The starting design is an 84-residue minibinder whose two long helices lie against a DUF4625 domain-containing protein from Sphingobacterium. The parts nearest the turn between the helices cover the target's strands and a histidine-rich patch, while the two ends of the chain hold the target's largely hydrophobic N-terminal helix.

Target sequence: MRTLTKYAIAALMLSTVTGCKKDKENIDTEKPQIDISWGSAFPKQCSEVKRGTSFTFRARLSDNVALGSYSLNVHHNFDHHSHSTEVEECPLDPVKTPVAPFVYVKTVNISGQPRQYDAQLDIEVPATVDPGNYHFMIQVTDQSGWSLQKGISIRIVE

Starting binder: SLLEEKLEELKKFQDRKQRTQEAIQNAKDYKGYASDDDEEYMEQYRLNMRRLNGELAKANRQIATTKIRITLVKIAIYILFYAD

Predicted complex (target, then binder):
Amino acid sequence: MRTLTKYAIAALMLSTVTGCKKDKENIDTEKPQIDISWGSAFPKQCSEVKRGTSFTFRARLSDNVALGSYSLNVHHNFDHHSHSTEVEECPLDPVKTPVAPFVYVKTVNISGQPRQYDAQLDIEVPATVDPGNYHFMIQVTDQSGWSLQKGISIRIVE
Amino acid sequence: SLLEEKLEELKKFQDRKQRTQEAIQNAKDYKGYASDDDEEYMEQYRLNMRRLNGELAKANRQIATTKIRITLVKIAIYILFYAD
């Protein structure tokens, strides 16, 4: 292969890999983060909430580029199931059949495309729901569609 | 190096794909704890699944594109240093 020809071919190949600065600068390659160890955060692992009351969810969310949304999913753990998103173990009540389990889902869009957002949401727990072990699942999604899930074991008490 | 950079990008996009697949499975699992006739829940579920499937497709495209770029870098290295 002629020396000038191989340098021209190699230069062309490398320019197709490195010539798109805008794509590299706009590629979000990092997942967002959920900080539940923040001092104002609630619930924390193994928190208890009383049925017939309300509590305030708080967590600090962050992303290296821009946040998009978060969602919450709360469902019972009376069957002692597990999730792939690592839910810390807490003392479990005996297995039982749900009668009127609490179910909660909420999605919140984060306006302004911030890199940090202190999420806050008031959640009402009806007095009629089954007490017991629950999973409080948090999902955060950035503007590029990267997501992270974090699960919290909680207990609803009388 | 450029090759190391692209290999790191590939790992991150593969991790994105895996996380998105896990989120899809979790959403399906959570659905089993809700009532089938809870229309507000089912609307949120459908919207979330549409979003997640879109992000899975994006992750797959990013993986494919990055693999092509890795191949081009390897060929360029061979041409510059080993071909005559």
């Amino acid at each position: 292969m002629r020396t000038l020809t191989k340098y021209a071919i190699a230069a062309l190949m490398l320019s197709t890999v490195t010539g798109c600065k805008k794509d590299k600068e706009n590629i979000d390659t990092e997942k967002p983060q959920i900080d539940i160890s923040w001092g104002s955060a609630f619930p924390k692992q193994c928190s208890e909430v009383k049925r017939g009351t309300s509590f305030t969810f708080r967590a600090r969310l962050s992303d290296n580029v821009a946040l998009g949304s978060y969602s919450l999913n709360v469902h019972h753990n009376f069957d002692h199931h597990s999730h792939s998103t690592e839910v810390e173990e807490c003392p479990l009540d005996p297995v039982k059949t749900p009668v009127a389990p609490f179910v909660y889902v909420k999605t919140v869009n984060i306006s302004g495309q911030p890199r940090q957002y202190d999420a806050q949401l008031d959640i009402e727990v009806p007095a009629t729901v089954d007490p017991g072990n629950y999973h409080f699942m948090i999902q955060v999604t950035d503007q590029s569609g990267w997501s992270l899930q974090k699960g919290i074991s909680i207990r609803i008490v009388e | 190096s450029l090759l190391e950079e692209k290999l790191e990008e590939l790992k991150k996009f593969q991790d994105r794909k895996q996380r998105t697949q896990e989120a899809i499975q979790n959403a399906k699992d959570y659905k089993g704890y809700a009532s089938d006739d809870d229309e507000e829940y089912m609307e949120q579920y459908r919207l979330n699944m549409r979003r997640l499937n879109g992000e899975l497709a994006k992750a797959n495209r990013q993986i494919a594109t990055t693999k092509i770029r890795i191949t081009l870098v390897k060929i360029a290295i061979y041409i510059l240093f080993y071909a005559d």

Every structure and effect described here comes from a computed model of the interface, not from measurement. Each variant is built on the best design so far, called the template.

## Variant 1: position 55

After changing glutamate 55 to histidine, the predicted affinity for the target is much higher. Glu55, in the second helix, touches only target Gly145, whereas histidine also reaches Thr141. A mostly neutral ring probably suits these small residues better than a carboxylate does. Elsewhere, binder Asp15 and Arg16 gain contacts, and Lys58 loses a hydrogen bond. This variant becomes the template.

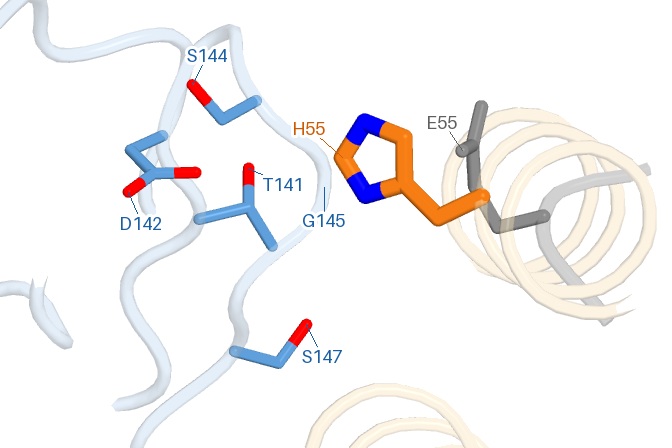
Glutamate 55 (gray) to histidine (orange), with target residues including Thr141 and Gly145 in blue. Dashes in these pictures mark polar contacts in a single prediction; some don't hold up in repeat predictions, and the text doesn't count them.

## Variant 2: position 33

The expected effect of changing tyrosine 33 to asparagine is much weaker binding. Near the end of the first helix, Tyr33 rests against target His75, His76 and His81 and hydrogen-bonds to Asp79 and His81. Asparagine keeps only the His76 contact and seems too small to span this patch.

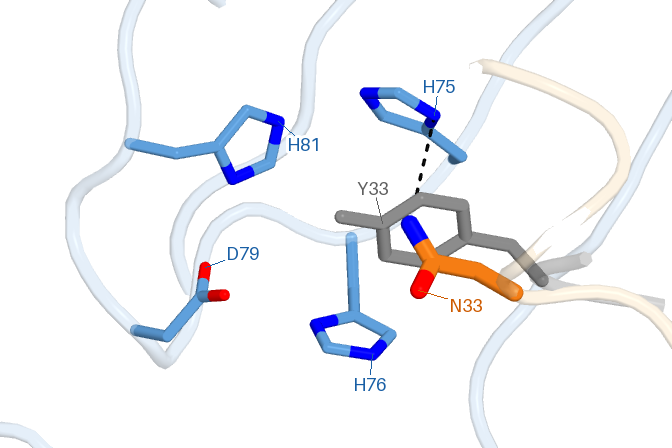
Tyrosine 33 to asparagine, beside target His75, His76, Asp79 and His81.

## Variant 3: positions 33 and 76

Changing tyrosine 33 to methionine and alanine 76 to glutamate is computed to be strongly unfavorable for binding. The binder cannot be placed reliably, so its new contacts are unknown. Losing the aromatic ring could be responsible, as could putting a charge where Ala76 meets the nonpolar target residues Ala10 and Leu14.

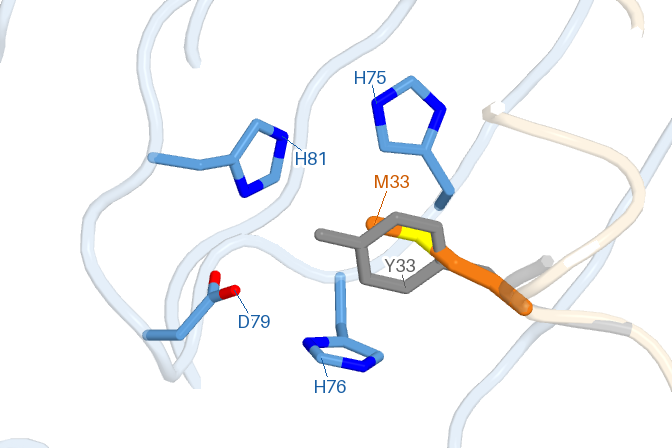
Tyrosine 33 to methionine, with target His75, His76, Asp79 and His81.

## Variant 4: position 72

When you change leucine 72 to isoleucine, predicted affinity holds about level. Both side chains lie against Val17 on the target helix, and isoleucine also touches Met13. The site appears to tolerate this hydrophobic isomer, but the extra contact brings no clear benefit, and Leu72 stays.

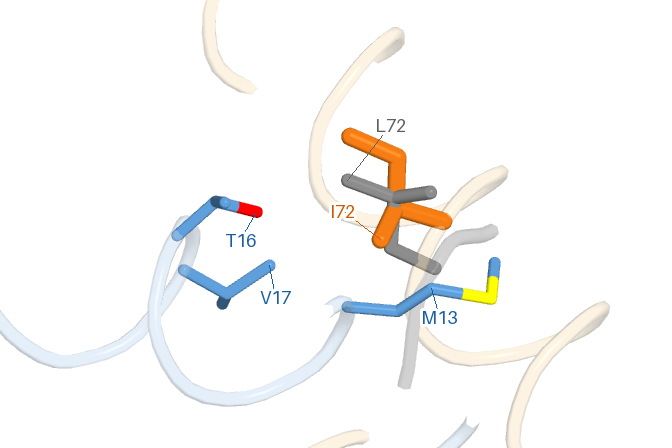
Leucine 72 to isoleucine, near target Met13, Thr16 and Val17.

## Variant 5: position 47

Carrying the change of leucine 47 to alanine, the binder is predicted to bind far worse than the template. Leu47 sits on Thr107 in a target strand, while alanine only grazes Asn109. The binder shifts, its Tyr30 gaining contacts as Asp15 and Arg16 lose some. The leucine's bulk may help seat the second helix.

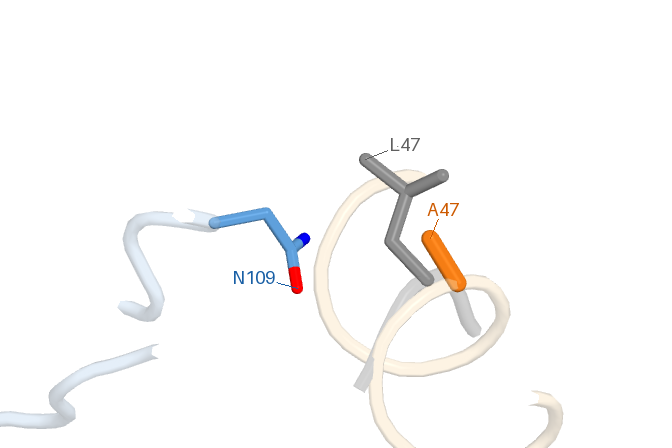
Leucine 47 to alanine near target Asn109, with the old binder superimposed on the new pose.

## Variant 6: positions 44 and 72

After changing glutamine 44 to alanine and leucine 72 to valine, the modelled affinity is much lower. Gln44 touches target Val105 and Lys106 and hydrogen-bonds with Thr107, but alanine retains only Val105. Val72 meets target Met13 and Val17, as the tolerated isoleucine does. That casts suspicion on position 44, although neither change is tested alone.

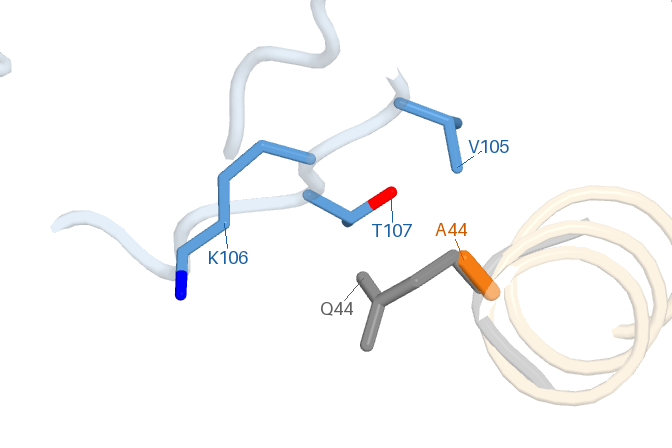
Glutamine 44 to alanine, facing target Val105, Lys106 and Thr107.

## Variant 7: positions 16 and 44

The expected effect of changing arginine 16 to isoleucine and glutamine 44 to tyrosine is that binding weakens greatly. Arg16 hydrogen-bonds to the target backbone at Asn26 and Ser144 and lies along Ser144 to Trp146. Isoleucine instead touches target Ile27 and Thr29. Tyr44 trades the hydrogen bonds with target Thr107 for one to Asn109, and the binder moves. Either change may remove an anchor to the target backbone.

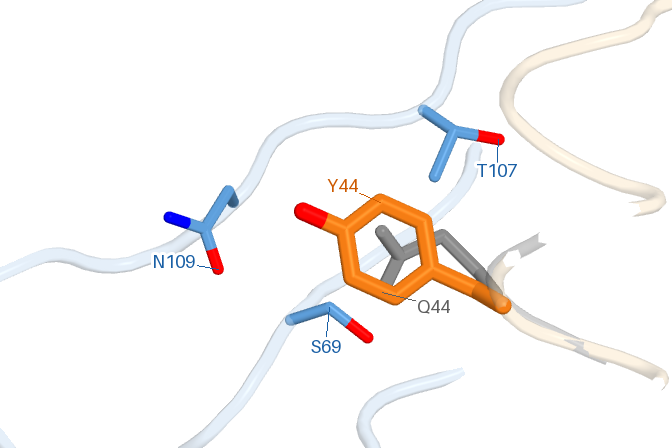
Glutamine 44 to tyrosine near target Ser69, Thr107 and Asn109, with the old binder overlaid on the new pose.

## Variant 8: positions 23 and 33

Changing alanine 23 to glutamate and tyrosine 33 to proline has a very unfavorable predicted effect on binding. No dependable pose emerges to explain it. Ala23 lies just within reach of target Gln139, Ser147 and Gln149, where glutamate might be crowded. Proline removes the aromatic ring and may also distort the first helix.

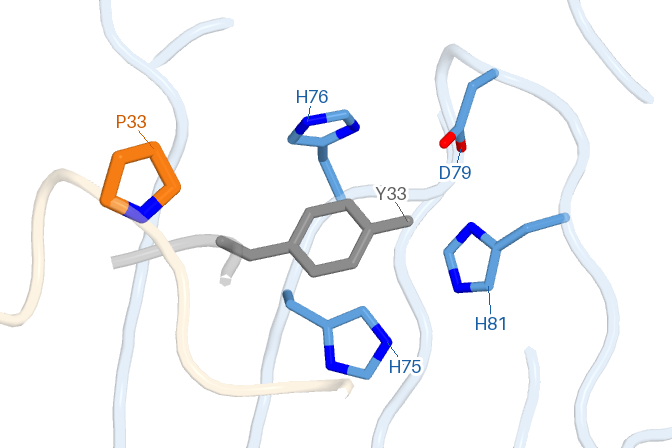
Tyrosine 33 to proline, with the variant placed on the earlier pose beside target His75, His76, Asp79 and His81.

## Variant 9: position 26

When you change asparagine 26 to aspartate, predicted affinity falls sharply. The binder's Asn26, in the first helix, touches and hydrogen-bonds to target Gln149. Aspartate instead forms a salt bridge with target Lys31, and the pose shifts, separating binder Glu9 and Phe13 from target Ile27. The new charge pair apparently fails to repay what is lost.

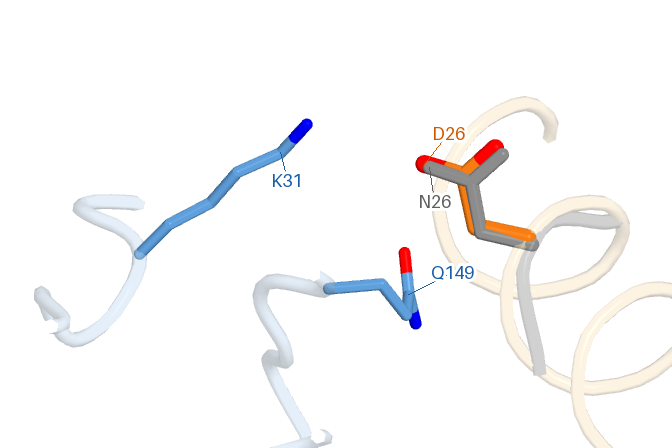
Asparagine 26 to aspartate near target Lys31 and Gln149, with the old binder aligned to the new pose.

## Variant 10: position 26

Carrying the change of asparagine 26 to leucine, the binder is expected to bind worse than the template. Leucine still touches target Gln149 but cannot hydrogen-bond to it, and binder Leu47 loses contact with target Thr107. Together, the two replacements suggest that a neutral polar amide suits this position.

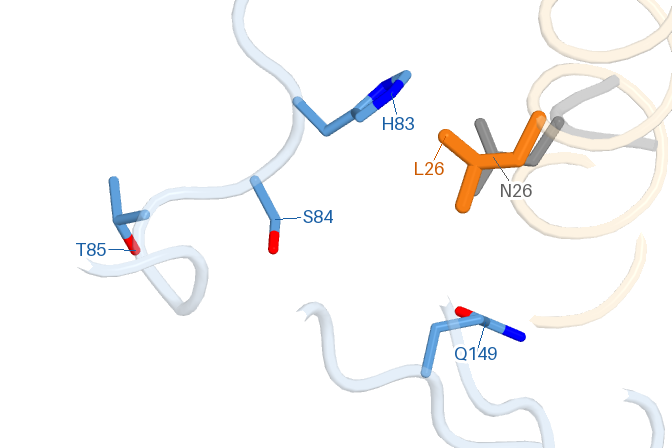
Asparagine 26 to leucine, with target His83, Ser84, Thr85 and Gln149.

## Variant 11: position 33

After changing tyrosine 33 to threonine, the computed affinity is much lower. The pose is too uncertain to assign new contacts. Like asparagine, threonine is probably too short to replace a ring lying across the target's histidines. The template still differs from the start only by His55.

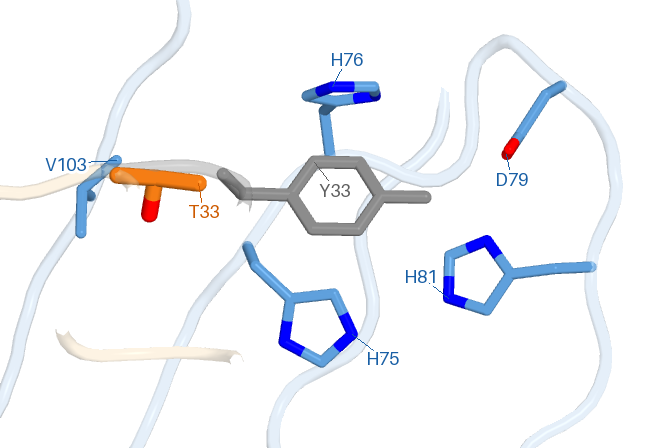
Tyrosine 33 to threonine, near target His75, His76, Asp79 and His81.

## Variant 12: position 19

The predicted effect of changing arginine 19 to asparagine is stronger binding. Arg19, midway along the first helix, holds its positive charge close to that of target Lys31. Asparagine keeps the contact with target Trp146 and hydrogen-bonds to the backbone and side chain of Ser147. Relief of repulsion and the new bonds plausibly both help. Binder Tyr30 also gains a hydrogen bond to target Gln149, though some contacts elsewhere lapse. Asn19 joins the template.

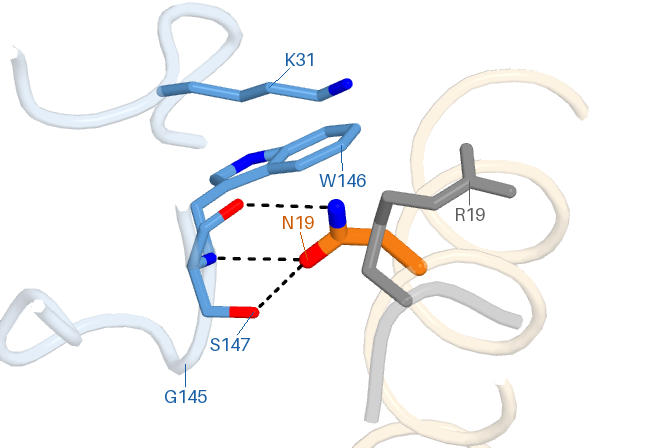
Arginine 19 to asparagine, among target Lys31, Trp146 and Ser147.

## Variant 13: position 69

Changing arginine 69 to glutamine is roughly neutral for modelled binding. Glutamine preserves the contact with Val17 on the target helix but gives up a salt bridge to target Asp23, which therefore seems to contribute little. The template keeps Arg69.

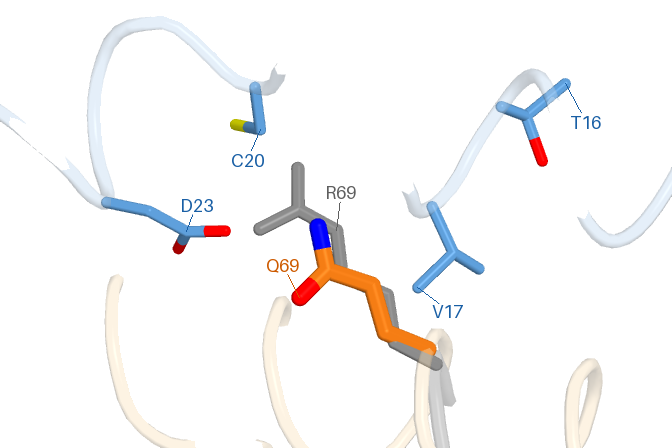
Arginine 69 to glutamine, beside target Val17 and Asp23.

## Variant 14: positions 16 and 58

When you change arginine 16 to asparagine and lysine 58 to methionine, predicted affinity drops steeply. In the template, both residues hydrogen-bond to the target backbone at Ser144, and Lys58 also does so at Gln143. Asn16 merely touches target Trp146, and Met58 touches target Ser144. Long, positively charged donors seem suited to this loop, though the loss cannot be divided between the changes.

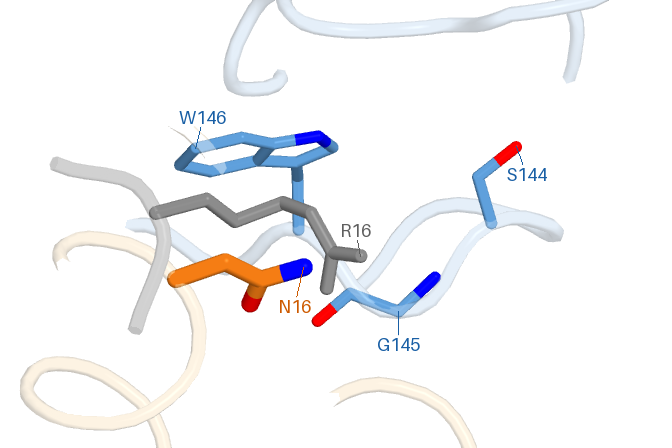
Arginine 16 to asparagine, with target Ser144, Gly145 and Trp146.

## Variant 15: positions 12 and 51

Carrying the changes of lysine 12 to threonine and arginine 51 to isoleucine, the binder is predicted to bind better than the template. Lys12 touches Ile27 and Thr29 in a target loop, and threonine keeps only Thr29. Arg51 contacts target Ser69 and hydrogen-bonds to Asn109, whereas isoleucine scarcely reaches either. Binder Asp15 and Tyr41 gain contacts with target Trp146 and Tyr104 respectively, while Tyr33 loses target His81. These contacts do not readily explain the gain, and both changes are kept as a pair.

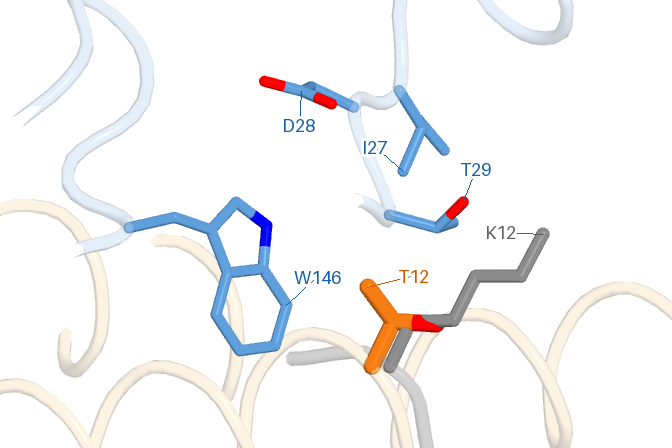
Lysine 12 to threonine, near target Ile27, Asp28, Thr29 and Trp146.

## What the target favors

The best design combines Thr12, Asn19, Ile51 and His55. Its interface is modelled with confidence, and it is predicted to bind far better than the start.

Final binder: SLLEEKLEELKTFQDRKQNTQEAIQNAKDYKGYASDDDEEYMEQYRLNMRILNGHLAKANRQIATTKIRITLVKIAIYILFYAD

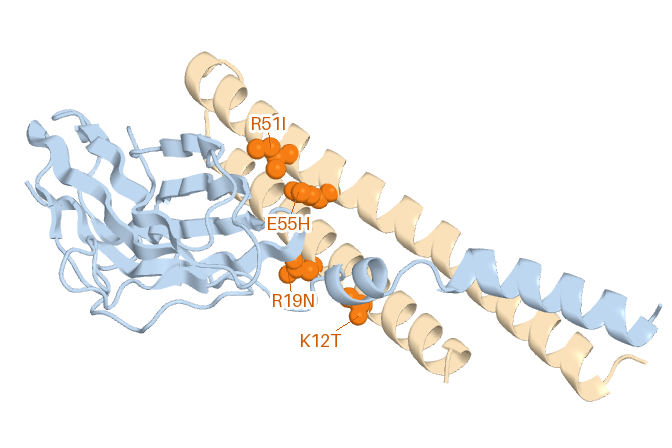
The final complex, with the target pale blue, the binder pale orange and the side chains that differ from the start as orange spheres.

The predictions favor an aromatic Tyr33 against the target's histidines, a bulky hydrophobic Leu47 on its strands, and histidine over glutamate at binder position 55. They prefer neutral amides at positions 19 and 26, although Asn26 makes no clear contact in the final model. Paired changes give less direct support for Arg16, Gln44 and Lys58 as hydrogen-bond partners for the target backbone, and for Thr12 together with Ile51. Along the target helix, the binder presents nonpolar Leu72 and Ala76, and it tolerates isoleucine at 72 or glutamine at 69.

The models disfavor shrinking binder positions 33 or 47, placing a positive charge at 19 beside target Lys31, and trading the amide at 26 for a salt bridge that comes with a shifted pose.